Mutational analysis of a nanobody designed against a Lautropia BamE domain protein

The target was the outer membrane protein assembly factor BamE domain-containing protein from Lautropia.

Target sequence: MKSAKPSNTVSSQAFAPRSWRHRAWALLLAITPLGAACDFIAQKDLTPGQSTEADVRRWMGQPEMIWEESDGSRTLEYPRGPMGKETYFVTIGADGRYRRIEQVLTEENFRKVQPGMTRDQVRQILGKPGEISRFKRQNEEVWGWRYLEATQRTMFFYAHFDQDTGLLKRTDQMQDWKTSKH

Starting nanobody, numbered sequentially along the chain: EVQLVESGGGLVQPGGSLRLSCAASGRTSSINDMAWFRQAPGQEREFVAGINWRFRSTLYADSVRGRFTNSRDNSKNTLYLQMNSLRAEDTAVYYCAAKDSVIVLREPKPEKFDYWGQGTLVTVSS

Backbone model:
């Protein structure tokens, strides 16, 4: 009876490599940037006239909307709300090459939003809103965008649509009081 | 494949209303975008109204904005065009069109659409 040789030395090689590599690889896939976390890096790594739409999608993720312009160029919409304070429009030329990235939540663009516009017309300026609220008493659908003002203050821009016609009635801008208390 | 059949055209007085229907059949699960075009005699086919299912986007030509409304039947593959406050210049053959592509066109042109109906005549005359 040879019970005196229980080699209990578990080979660390047989135990650790296979299952640990499987979980590490799965974690890398789960951590792959699906857009939001890499926006700053994407702007530095995208080269106008050289980078492709595939490169843009790799760094920024899937766009929320794609428009084709009359000249054959495309605009890819990248909203980062409700938690983020940015919305990006990326222009791809008709040749399939990256042209530029623009943050669209700006005072210049807010001034373009005028009463009588449809929801689609407003979205083409500011992108997808971070929040949509409905108020039955006022018969309104209100679209909200969270943005960062030049003085680093968090703000909201609101577009108030008539719920029946879908036409813009008015806009408001408000400070986010949560950030002002601390 | 995909077949589109328009209905609801007819004769109406100025200021009147009509509702057009476009019934889609066949492999409709591939359709991402549907639109109405119209063609008056001697004119090119022009965009009227469109709806994109993927992005829930609607678009209207400036000449009809506020007067025409696109909608669909949730339980059917039918696109409607409600036309109100009709004018003589709205007289045309109205065509239903559809495309597979998910891309929203800012200036929809007929050559971008894959499937077409036969058209329905709308005449606005006193």
């Amino acid at each position: 009876m040879k019970s005196a040789k229980p080699s209990n030395t578990v080979s660390s090689q047989a135990f650790a490599p296979r299952s640990w590599r499987h979980r590490a690889w799965a974690l890398l896939l789960a951590i792959t940037p699906l857009g939001a976390a890499c926006d700053f890096i994407a702007q530095k790594d995208l080269t106008p006239g050289q980078s492709t739409e595939a490169d843009v999608r790799r760094w920024m993720g899937q766009p929320e909307m794609i428009w084709e312009e009359s000249d054959g160029s495309r605009t890819l919409e990248y909203p980062r709300g409700p938690m983020g304070k940015e919305t990006y429009f990326v222009t791809i030329g008709a040749d399939g090459r990256y042209r530029r990235i623009e943050q669209v939540l700006t005072e210049e663009n807010f001034r373009k939003v005028q009463p009588g516009m449809t929801r689609d017309q407003v979205r083409q300026i500011l992108g997808k809103p971070g929040e949509i609220s409905r108020f039955k008493r006022q018969n309104e659908e209100v679209w909200g965008w969270r943005y960062l003002e030049a003085t680093q203050r968090t703000m909201f821009f609101y577009a108030h649509f008539d719920q029946d016609t879908g036409l813009l009635k008015r806009t408001d801008q408000m400070q986010d009081w949560k950030t002002s208390k601390h | 494949e995909v077949q589109l059949v328009e209905s609801g055209g007819g004769l109406v007085q100025p200021g009147g209303s009509l509702r057009l229907s476009c019934a889609a059949s066949g492999r409709t699960s591939s359709i991402n975008d549907m639109a109405w075009f119209r063609q008056a005699p001697g004119q090119e086919r022009e965009f009227v109204a469109g709806i994109n299912w993927r992005f829930r986007s609607t678009l209207y030509a400036d000449s009809v904005r506020g007067r025409f409304t696109n909608s669909r039947d949730n339980s059917k593959n039918t696109l409607y065009l409600q036309m109100n406050s009709l004018r003589a210049e709205d007289t045309a053959v109205y065509y239903c069109a559809a495309k597979d592509s998910v891309i929203v066109l800012r200036e929809p042109k007929p050559e971008k659409f894959d499937y077409w109906g036969q058209g329905t005549l709308v005449t606005v005359s006193s």

Every structure described here was modelled, and every gain, loss or lack of change was estimated by computation rather than measured.

The first variant placed arginine in place of Asn52 in the nanobody's CDR2 and threonine in place of Ile103 in CDR3, and it ranked better than the starting design. Asn52 had made no stable contact, whereas Arg52 packed against the target's Asp120 and formed a salt bridge with it. Ile103 had lain against the target's Ile66, Glu68 and Arg74; the smaller threonine kept the Ile66 contact and hydrogen-bonded to Glu68. The pose also shifted, bringing the binder's Phe55 onto the target's Trp67 and taking framework Arg65 away from the target's Gly116 and Thr118. Both mutations gave a target carboxylate a polar partner, a plausible source of the gain, although their shares could not be separated. This variant became the template, the design on which further mutations were made.

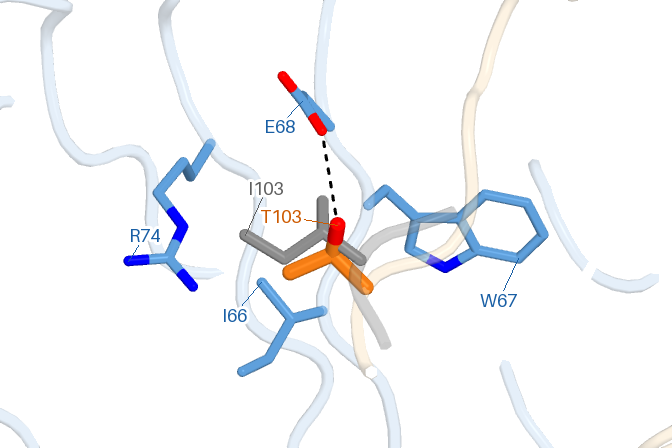
Threonine in place of Ile103 near the target's Ile66, Glu68 and Arg74, with the old side chain gray, the new one orange and target residues blue. Here and below, any dashes link polar atoms that lie close in one sampled model; a bond that most other predictions lack is treated as absent in the text.

The next variant carried lysine in place of Arg52, tyrosine in place of Phe55, glycine in place of Ser57 and tyrosine in place of Leu59, all in CDR2. It was expected to be a weaker binder, and no reliable pose was obtained. In the template, Phe55 rested on the target's Met65, Trp67, Asp120 and Arg123, while Ser57 and Leu59 only grazed Asp120. Lysine retained the charge at position 52 but may have been a poorer match for Asp120 than arginine, with its longer reach and forked tip. The other mutations could equally have contributed.

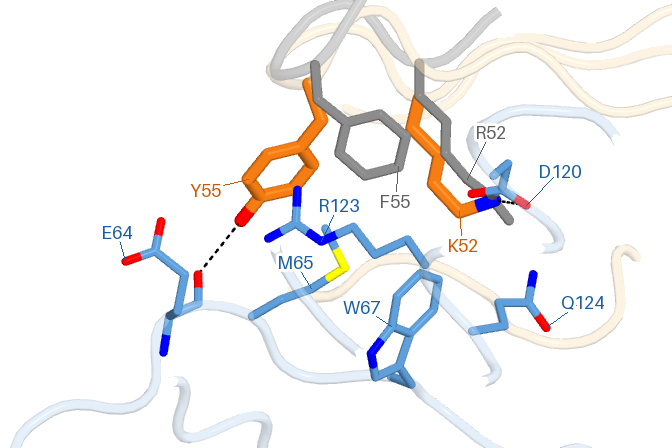
Tyrosine in place of Phe55 and lysine in place of Arg52, with the target's Met65, Trp67, Asp120 and Arg123.

Predicted affinity decreased sharply with asparagine in place of Arg106 and leucine in place of Lys112, both in CDR3. Arg106 had been extensively engaged: its backbone hydrogen-bonded to that of the target's Glu68, while its side chain lay on Trp67, formed a salt bridge with Glu69 and hydrogen-bonded to Gln124. Lys112 had formed a salt bridge with Glu68. The variant could not be placed with confidence, but removing two positive charges opposite an acidic strand offered a likely explanation.

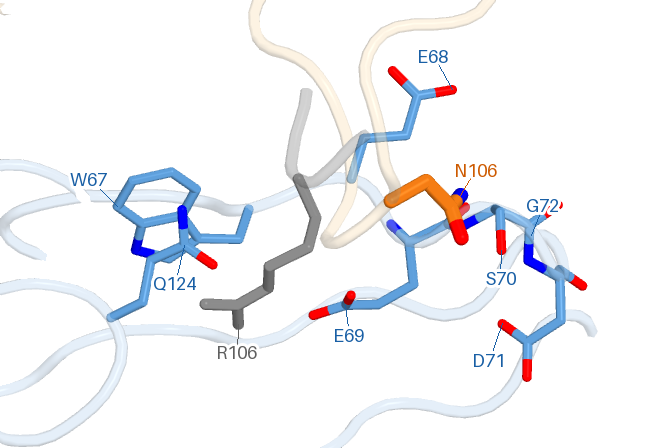
Asparagine in place of Arg106, overlaid on the template's pose, beside the target's Trp67, Glu68, Glu69 and Gln124.

A variant with phenylalanine in place of Ser29, serine in place of Arg52, leucine in place of Thr58 and isoleucine in place of Thr103 ranked far worse. Ser29, in CDR1, had no persistent contact, and Thr58, in CDR2, only brushed the target's Thr118. The more probable causes therefore lay at the other two positions, since serine could not supply a salt bridge to Asp120 and isoleucine had no hydroxyl for Glu68. The absence of a dependable pose left this an inference.

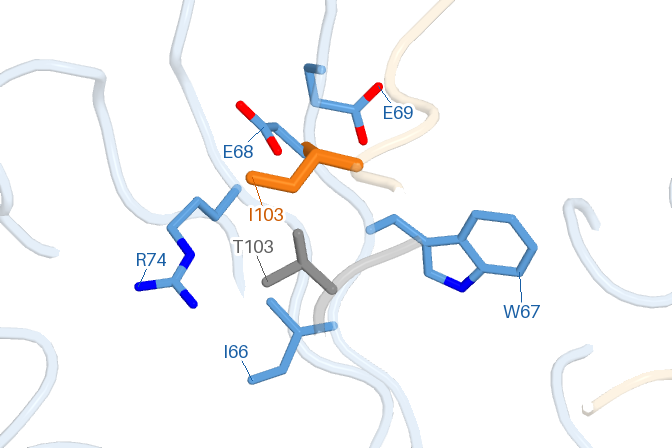
Isoleucine in place of Thr103, superimposed on the template's pose, near the target's Ile66, Glu68 and Arg74.

Isoleucine in place of Thr103, this time paired with threonine in place of Lys109, was expected to reduce affinity. The binding mode was again uncertain. Because Lys109, in CDR3, had made only a glancing contact with the target's Ser70, the result suggested that the hydrogen bond from Thr103 to Glu68 was worth more than the larger nonpolar surface of isoleucine. Losing a positive charge near the acidic strand may also have mattered.

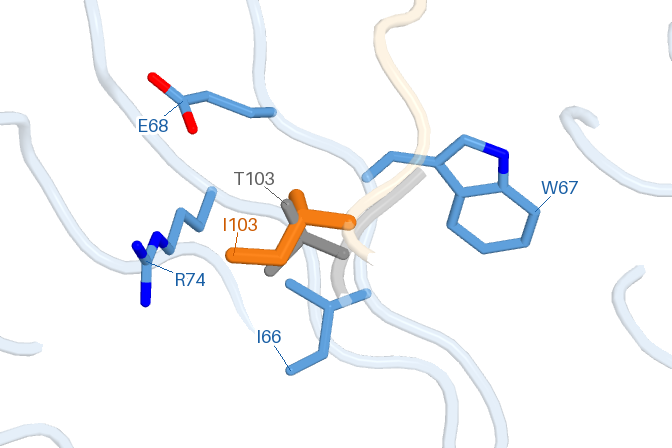
Isoleucine in place of Thr103, with the target's Ile66, Trp67, Glu68 and Arg74.

Threonine in place of Val104, alone in CDR3, left predicted affinity essentially unchanged. Both residues packed on the target's Met65 and Trp67 and formed backbone hydrogen bonds with Ile66 and Glu68, in the manner of neighbouring β-strands. Threonine has nearly the same branched shape as valine, which probably explained the tolerance. Elsewhere, the binder's Arg52 no longer packed on Asp120, nor Phe55 on Trp67. The template stayed as it was.

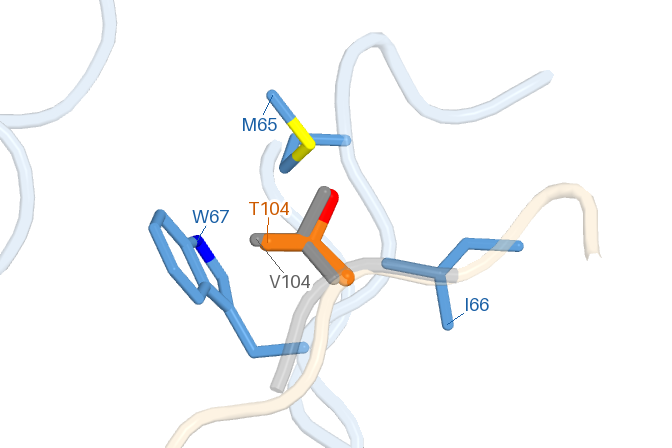
Threonine in place of Val104, beside the target's Met65, Ile66 and Trp67.

Asparagine in place of Arg52, tryptophan in place of Leu59, histidine in place of Thr103 and tyrosine in place of Arg106 were together expected to hurt substantially. No convincing complex emerged. The variant lacked both arginines that had paired with the target's Asp120 and Glu69, as well as the threonine that had bonded to Glu68. Tyrosine might in principle stack on Trp67, but it could not replace a charge. The bulky tryptophan occupied a position previously at the fringe of the interface, and its effect was unknown.

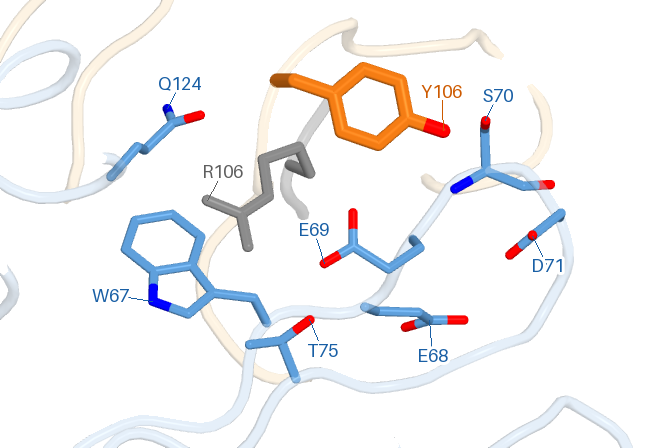
Tyrosine in place of Arg106, laid over the template's pose, near the target's Trp67, Glu69 and Gln124.

With lysine in place of Arg106 and alanine in place of Glu107, the nanobody was expected to be a much weaker binder. Glu107, in CDR3, had packed against Ser70 in a target loop, a contact that alanine was perhaps too short to keep. Lysine preserved the charge at position 106 but lacked the flat guanidinium group, which is suited to lying on a tryptophan while bonding to several partners. The model gave no trustworthy pose with which to test either explanation.

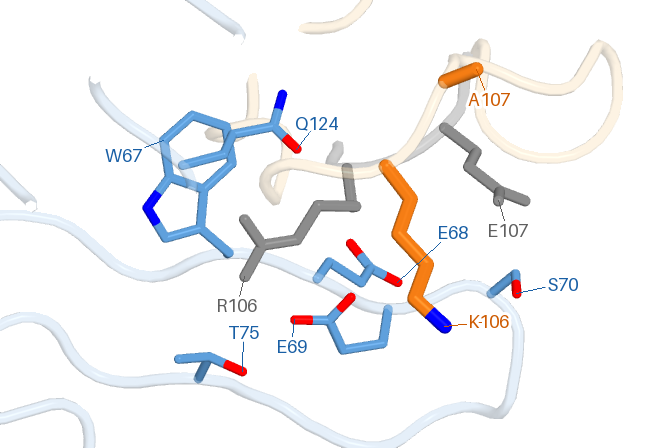
Lysine in place of Arg106 and alanine in place of Glu107, set on the template's pose, with the target's Trp67, Glu69, Ser70 and Gln124.

Proline in place of Lys112 ranked far worse on its own and yielded no well-defined complex. It removed a salt bridge to the target's Glu68, but proline also restricts the backbone and has no amide hydrogen to donate. The loss could therefore have reflected a distorted CDR3 as much as the missing charge.

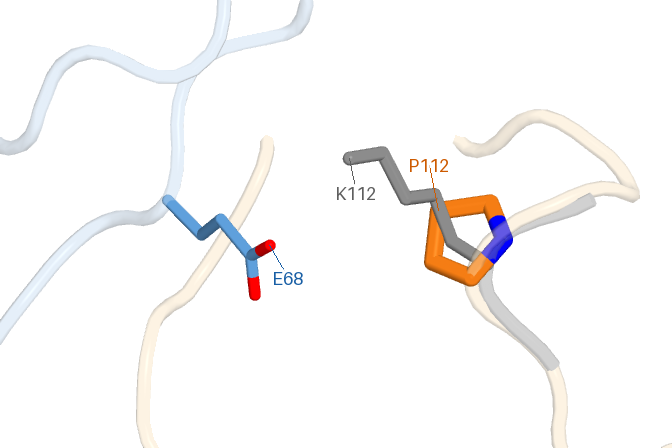
Proline in place of Lys112, overlaid on the template's pose, with the target's Glu68.

Another variant combined phenylalanine in place of Arg52, asparagine in place of Ser57, tyrosine in place of Thr58 and isoleucine in place of Lys109. Predicted affinity decreased markedly, and the pose was unresolved. Of the replaced residues, only Arg52 had made more than a marginal contact. An aromatic ring is a poor partner for the carboxylate of the target's Asp120, and the result fitted a preference for arginine here, although no variant had changed that position alone.

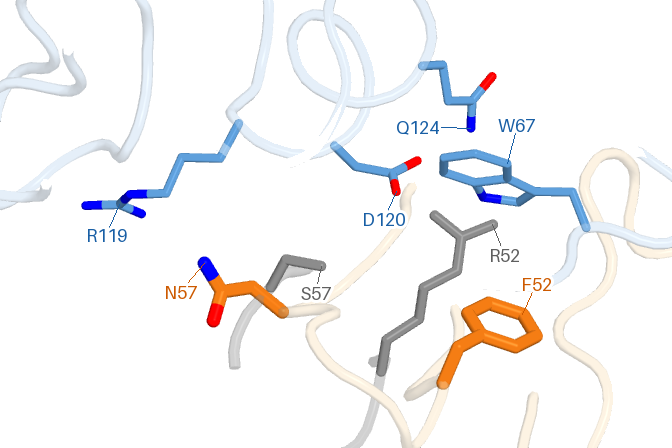
Phenylalanine in place of Arg52 and asparagine in place of Ser57, near the target's Trp67, Arg119 and Asp120.

Histidine in place of Lys99, in CDR3, together with lysine in place of Arg106 was expected to reduce affinity greatly. Lys99 had only just reached the target's Glu68, although a largely neutral histidine would have lessened the attraction to it. No reliable pose was found. Since lysine at position 106 had now accompanied a large loss in two different combinations, charge alone seemed insufficient to reproduce the contacts of arginine with Trp67, Glu69 and Gln124.

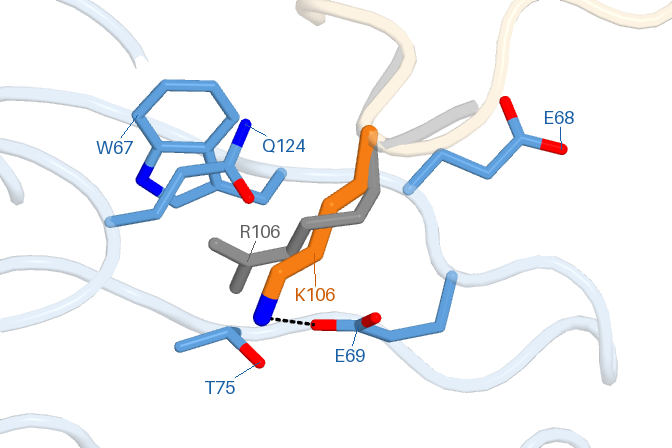
Lysine in place of Arg106, with the target's Trp67, Glu68, Glu69 and Gln124.

Leucine in place of Trp53, leucine in place of Phe55, arginine in place of Val102 and threonine in place of Val104 were jointly expected to enhance affinity. Position 53 in CDR2 and position 102 in CDR3 made no lasting target contact before or after. Leu55 kept the packing on the target's Met65, Trp67 and Arg123 but no longer met Asp120. Thr104 retained the backbone pairing and the Trp67 contact while losing Met65. These contacts did not account for the gain. Threonine at position 104 had been neutral alone, which pointed to the other mutations or their combination, perhaps through loop shape or added positive charge. All four were carried into the new template.

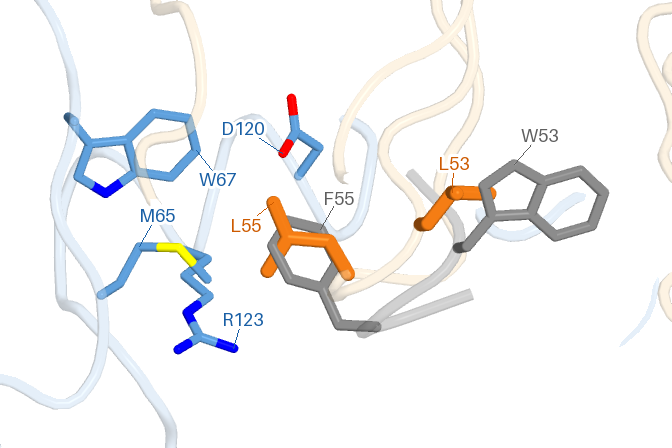
Leucine in place of Phe55 and of Trp53, with the target's Met65, Trp67, Asp120 and Arg123.

Predicted affinity increased greatly with phenylalanine in place of Pro108 in CDR3. Neither residue contacted the target consistently, so the effect appeared to be indirect. Ser57 gained a hydrogen bond to the target's Asp120, Thr103 packed on Glu68, and Thr104 recovered its contact with Met65. Removing the rigid proline, or adding a ring able to pack within the nanobody, may have let the loop settle better against the target strand. Meanwhile, Leu55 lost its contact with Arg123 and Lys112 its salt bridge to Glu68. That bridge was thus dispensable here, which made a backbone effect the more plausible reading of proline at position 112. This variant became the template.

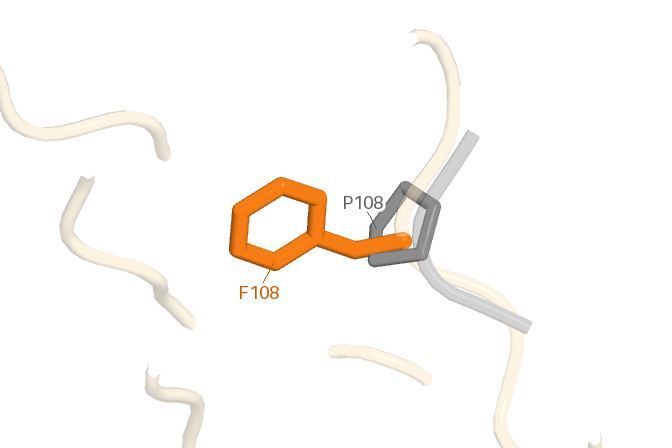
Phenylalanine in place of Pro108, with no target residue near enough to be drawn.

Valine in place of Leu59 was expected to hurt. Leu59 had no steady contact in this template, and valine made only a faint one with the target's Asp120. Thr103 stopped packing on Glu68, while Lys112 regained its salt bridge to that residue. These small shifts gave no clear explanation for the decrease, and leucine was retained.

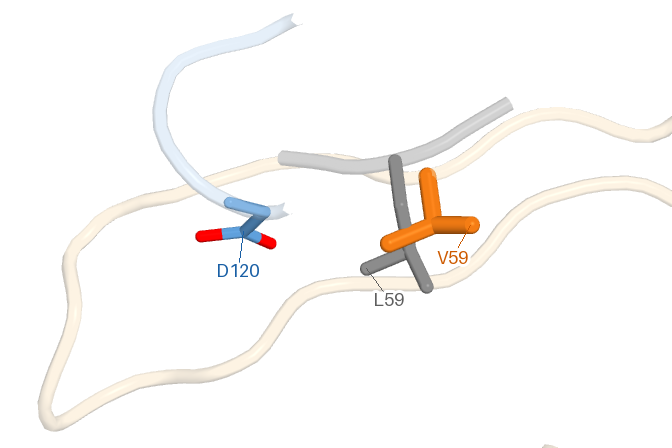
Valine in place of Leu59, with the target's Asp120.

A CDR3 variant with arginine in place of Lys99, histidine in place of Ser101, lysine in place of Thr103 and tryptophan in place of Thr104 ranked far worse and had no credible pose. In the current template, Lys99 formed a salt bridge with the target's Glu68, Ser101 skimmed that residue, and both threonines sat directly against the strand from Met65 to Glu68. Every replacement was larger than the original. Crowding may have prevented the close approach needed for backbone pairing, outweighing any benefit from the extra positive charge.

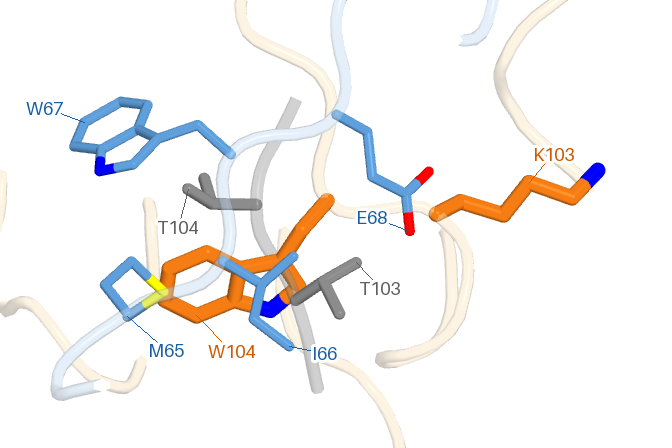
Tryptophan in place of Thr104 and lysine in place of Thr103, superimposed on the template's pose, against the target's Met65, Ile66, Trp67 and Glu68.

Arginine in place of Ser57 was expected to produce a far weaker binder. Serine had hydrogen-bonded to the target's Asp120, but arginine formed no salt bridge with it and lay instead against the target's Arg119, bringing like charges together. Thr103 also lost its packing on Glu68, and new contacts between Lys112 and the target's Ser70 did not compensate. Position 57 appeared to suit a short hydrogen-bonding side chain.

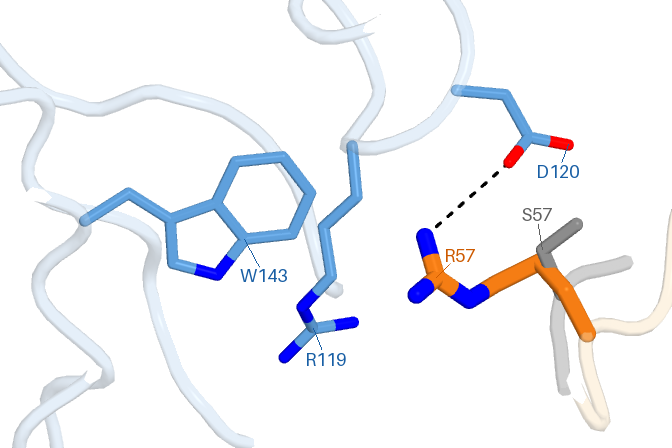
Arginine in place of Ser57, near the target's Arg119, Asp120 and Trp143.

The best design overall was therefore the template established by phenylalanine in place of Pro108. It carried Arg52, Leu53, Leu55, Arg102, Thr103, Thr104 and Phe108, ranked far better than the starting nanobody and had a confidently predicted interface.

Final sequence: EVQLVESGGGLVQPGGSLRLSCAASGRTSSINDMAWFRQAPGQEREFVAGIRLRLRSTLYADSVRGRFTNSRDNSKNTLYLQMNSLRAEDTAVYYCAAKDSRTTLREFKPEKFDYWGQGTLVTVSS

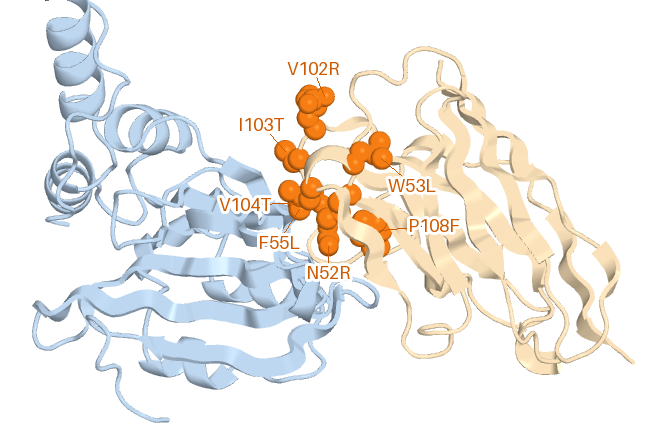
The whole final complex, with the target pale blue, the binder pale orange and the side chains that differ from the start as orange spheres.

Taken together, the predictions favored a binder that paired its CDR3 backbone with the target's Ile66 and Glu68 and supplied well-placed partners for the acidic residues. Arginine at binder position 106 served Trp67, Glu69 and Gln124 at once, with neighbouring Glu107 hydrogen-bonding to Ser70. The target's Glu68 was met by Lys99 and the hydroxyl of Thr103, and its Asp120 by Arg52 and the small Ser57. The nonpolar surface of Met65 and Trp67 was covered by Leu55 and a compact branched residue at position 104, either valine or threonine, with Arg54 and Arg52 adding further packing. Away from direct contact, phenylalanine was preferred to proline at position 108 and leucine to valine at position 59. The predictions disfavored arginine at position 57 and proline at position 112. On the less direct evidence of combined mutations, they also argued against bulky residues at positions 103 and 104 and against replacing Arg52 or Arg106, even with lysine.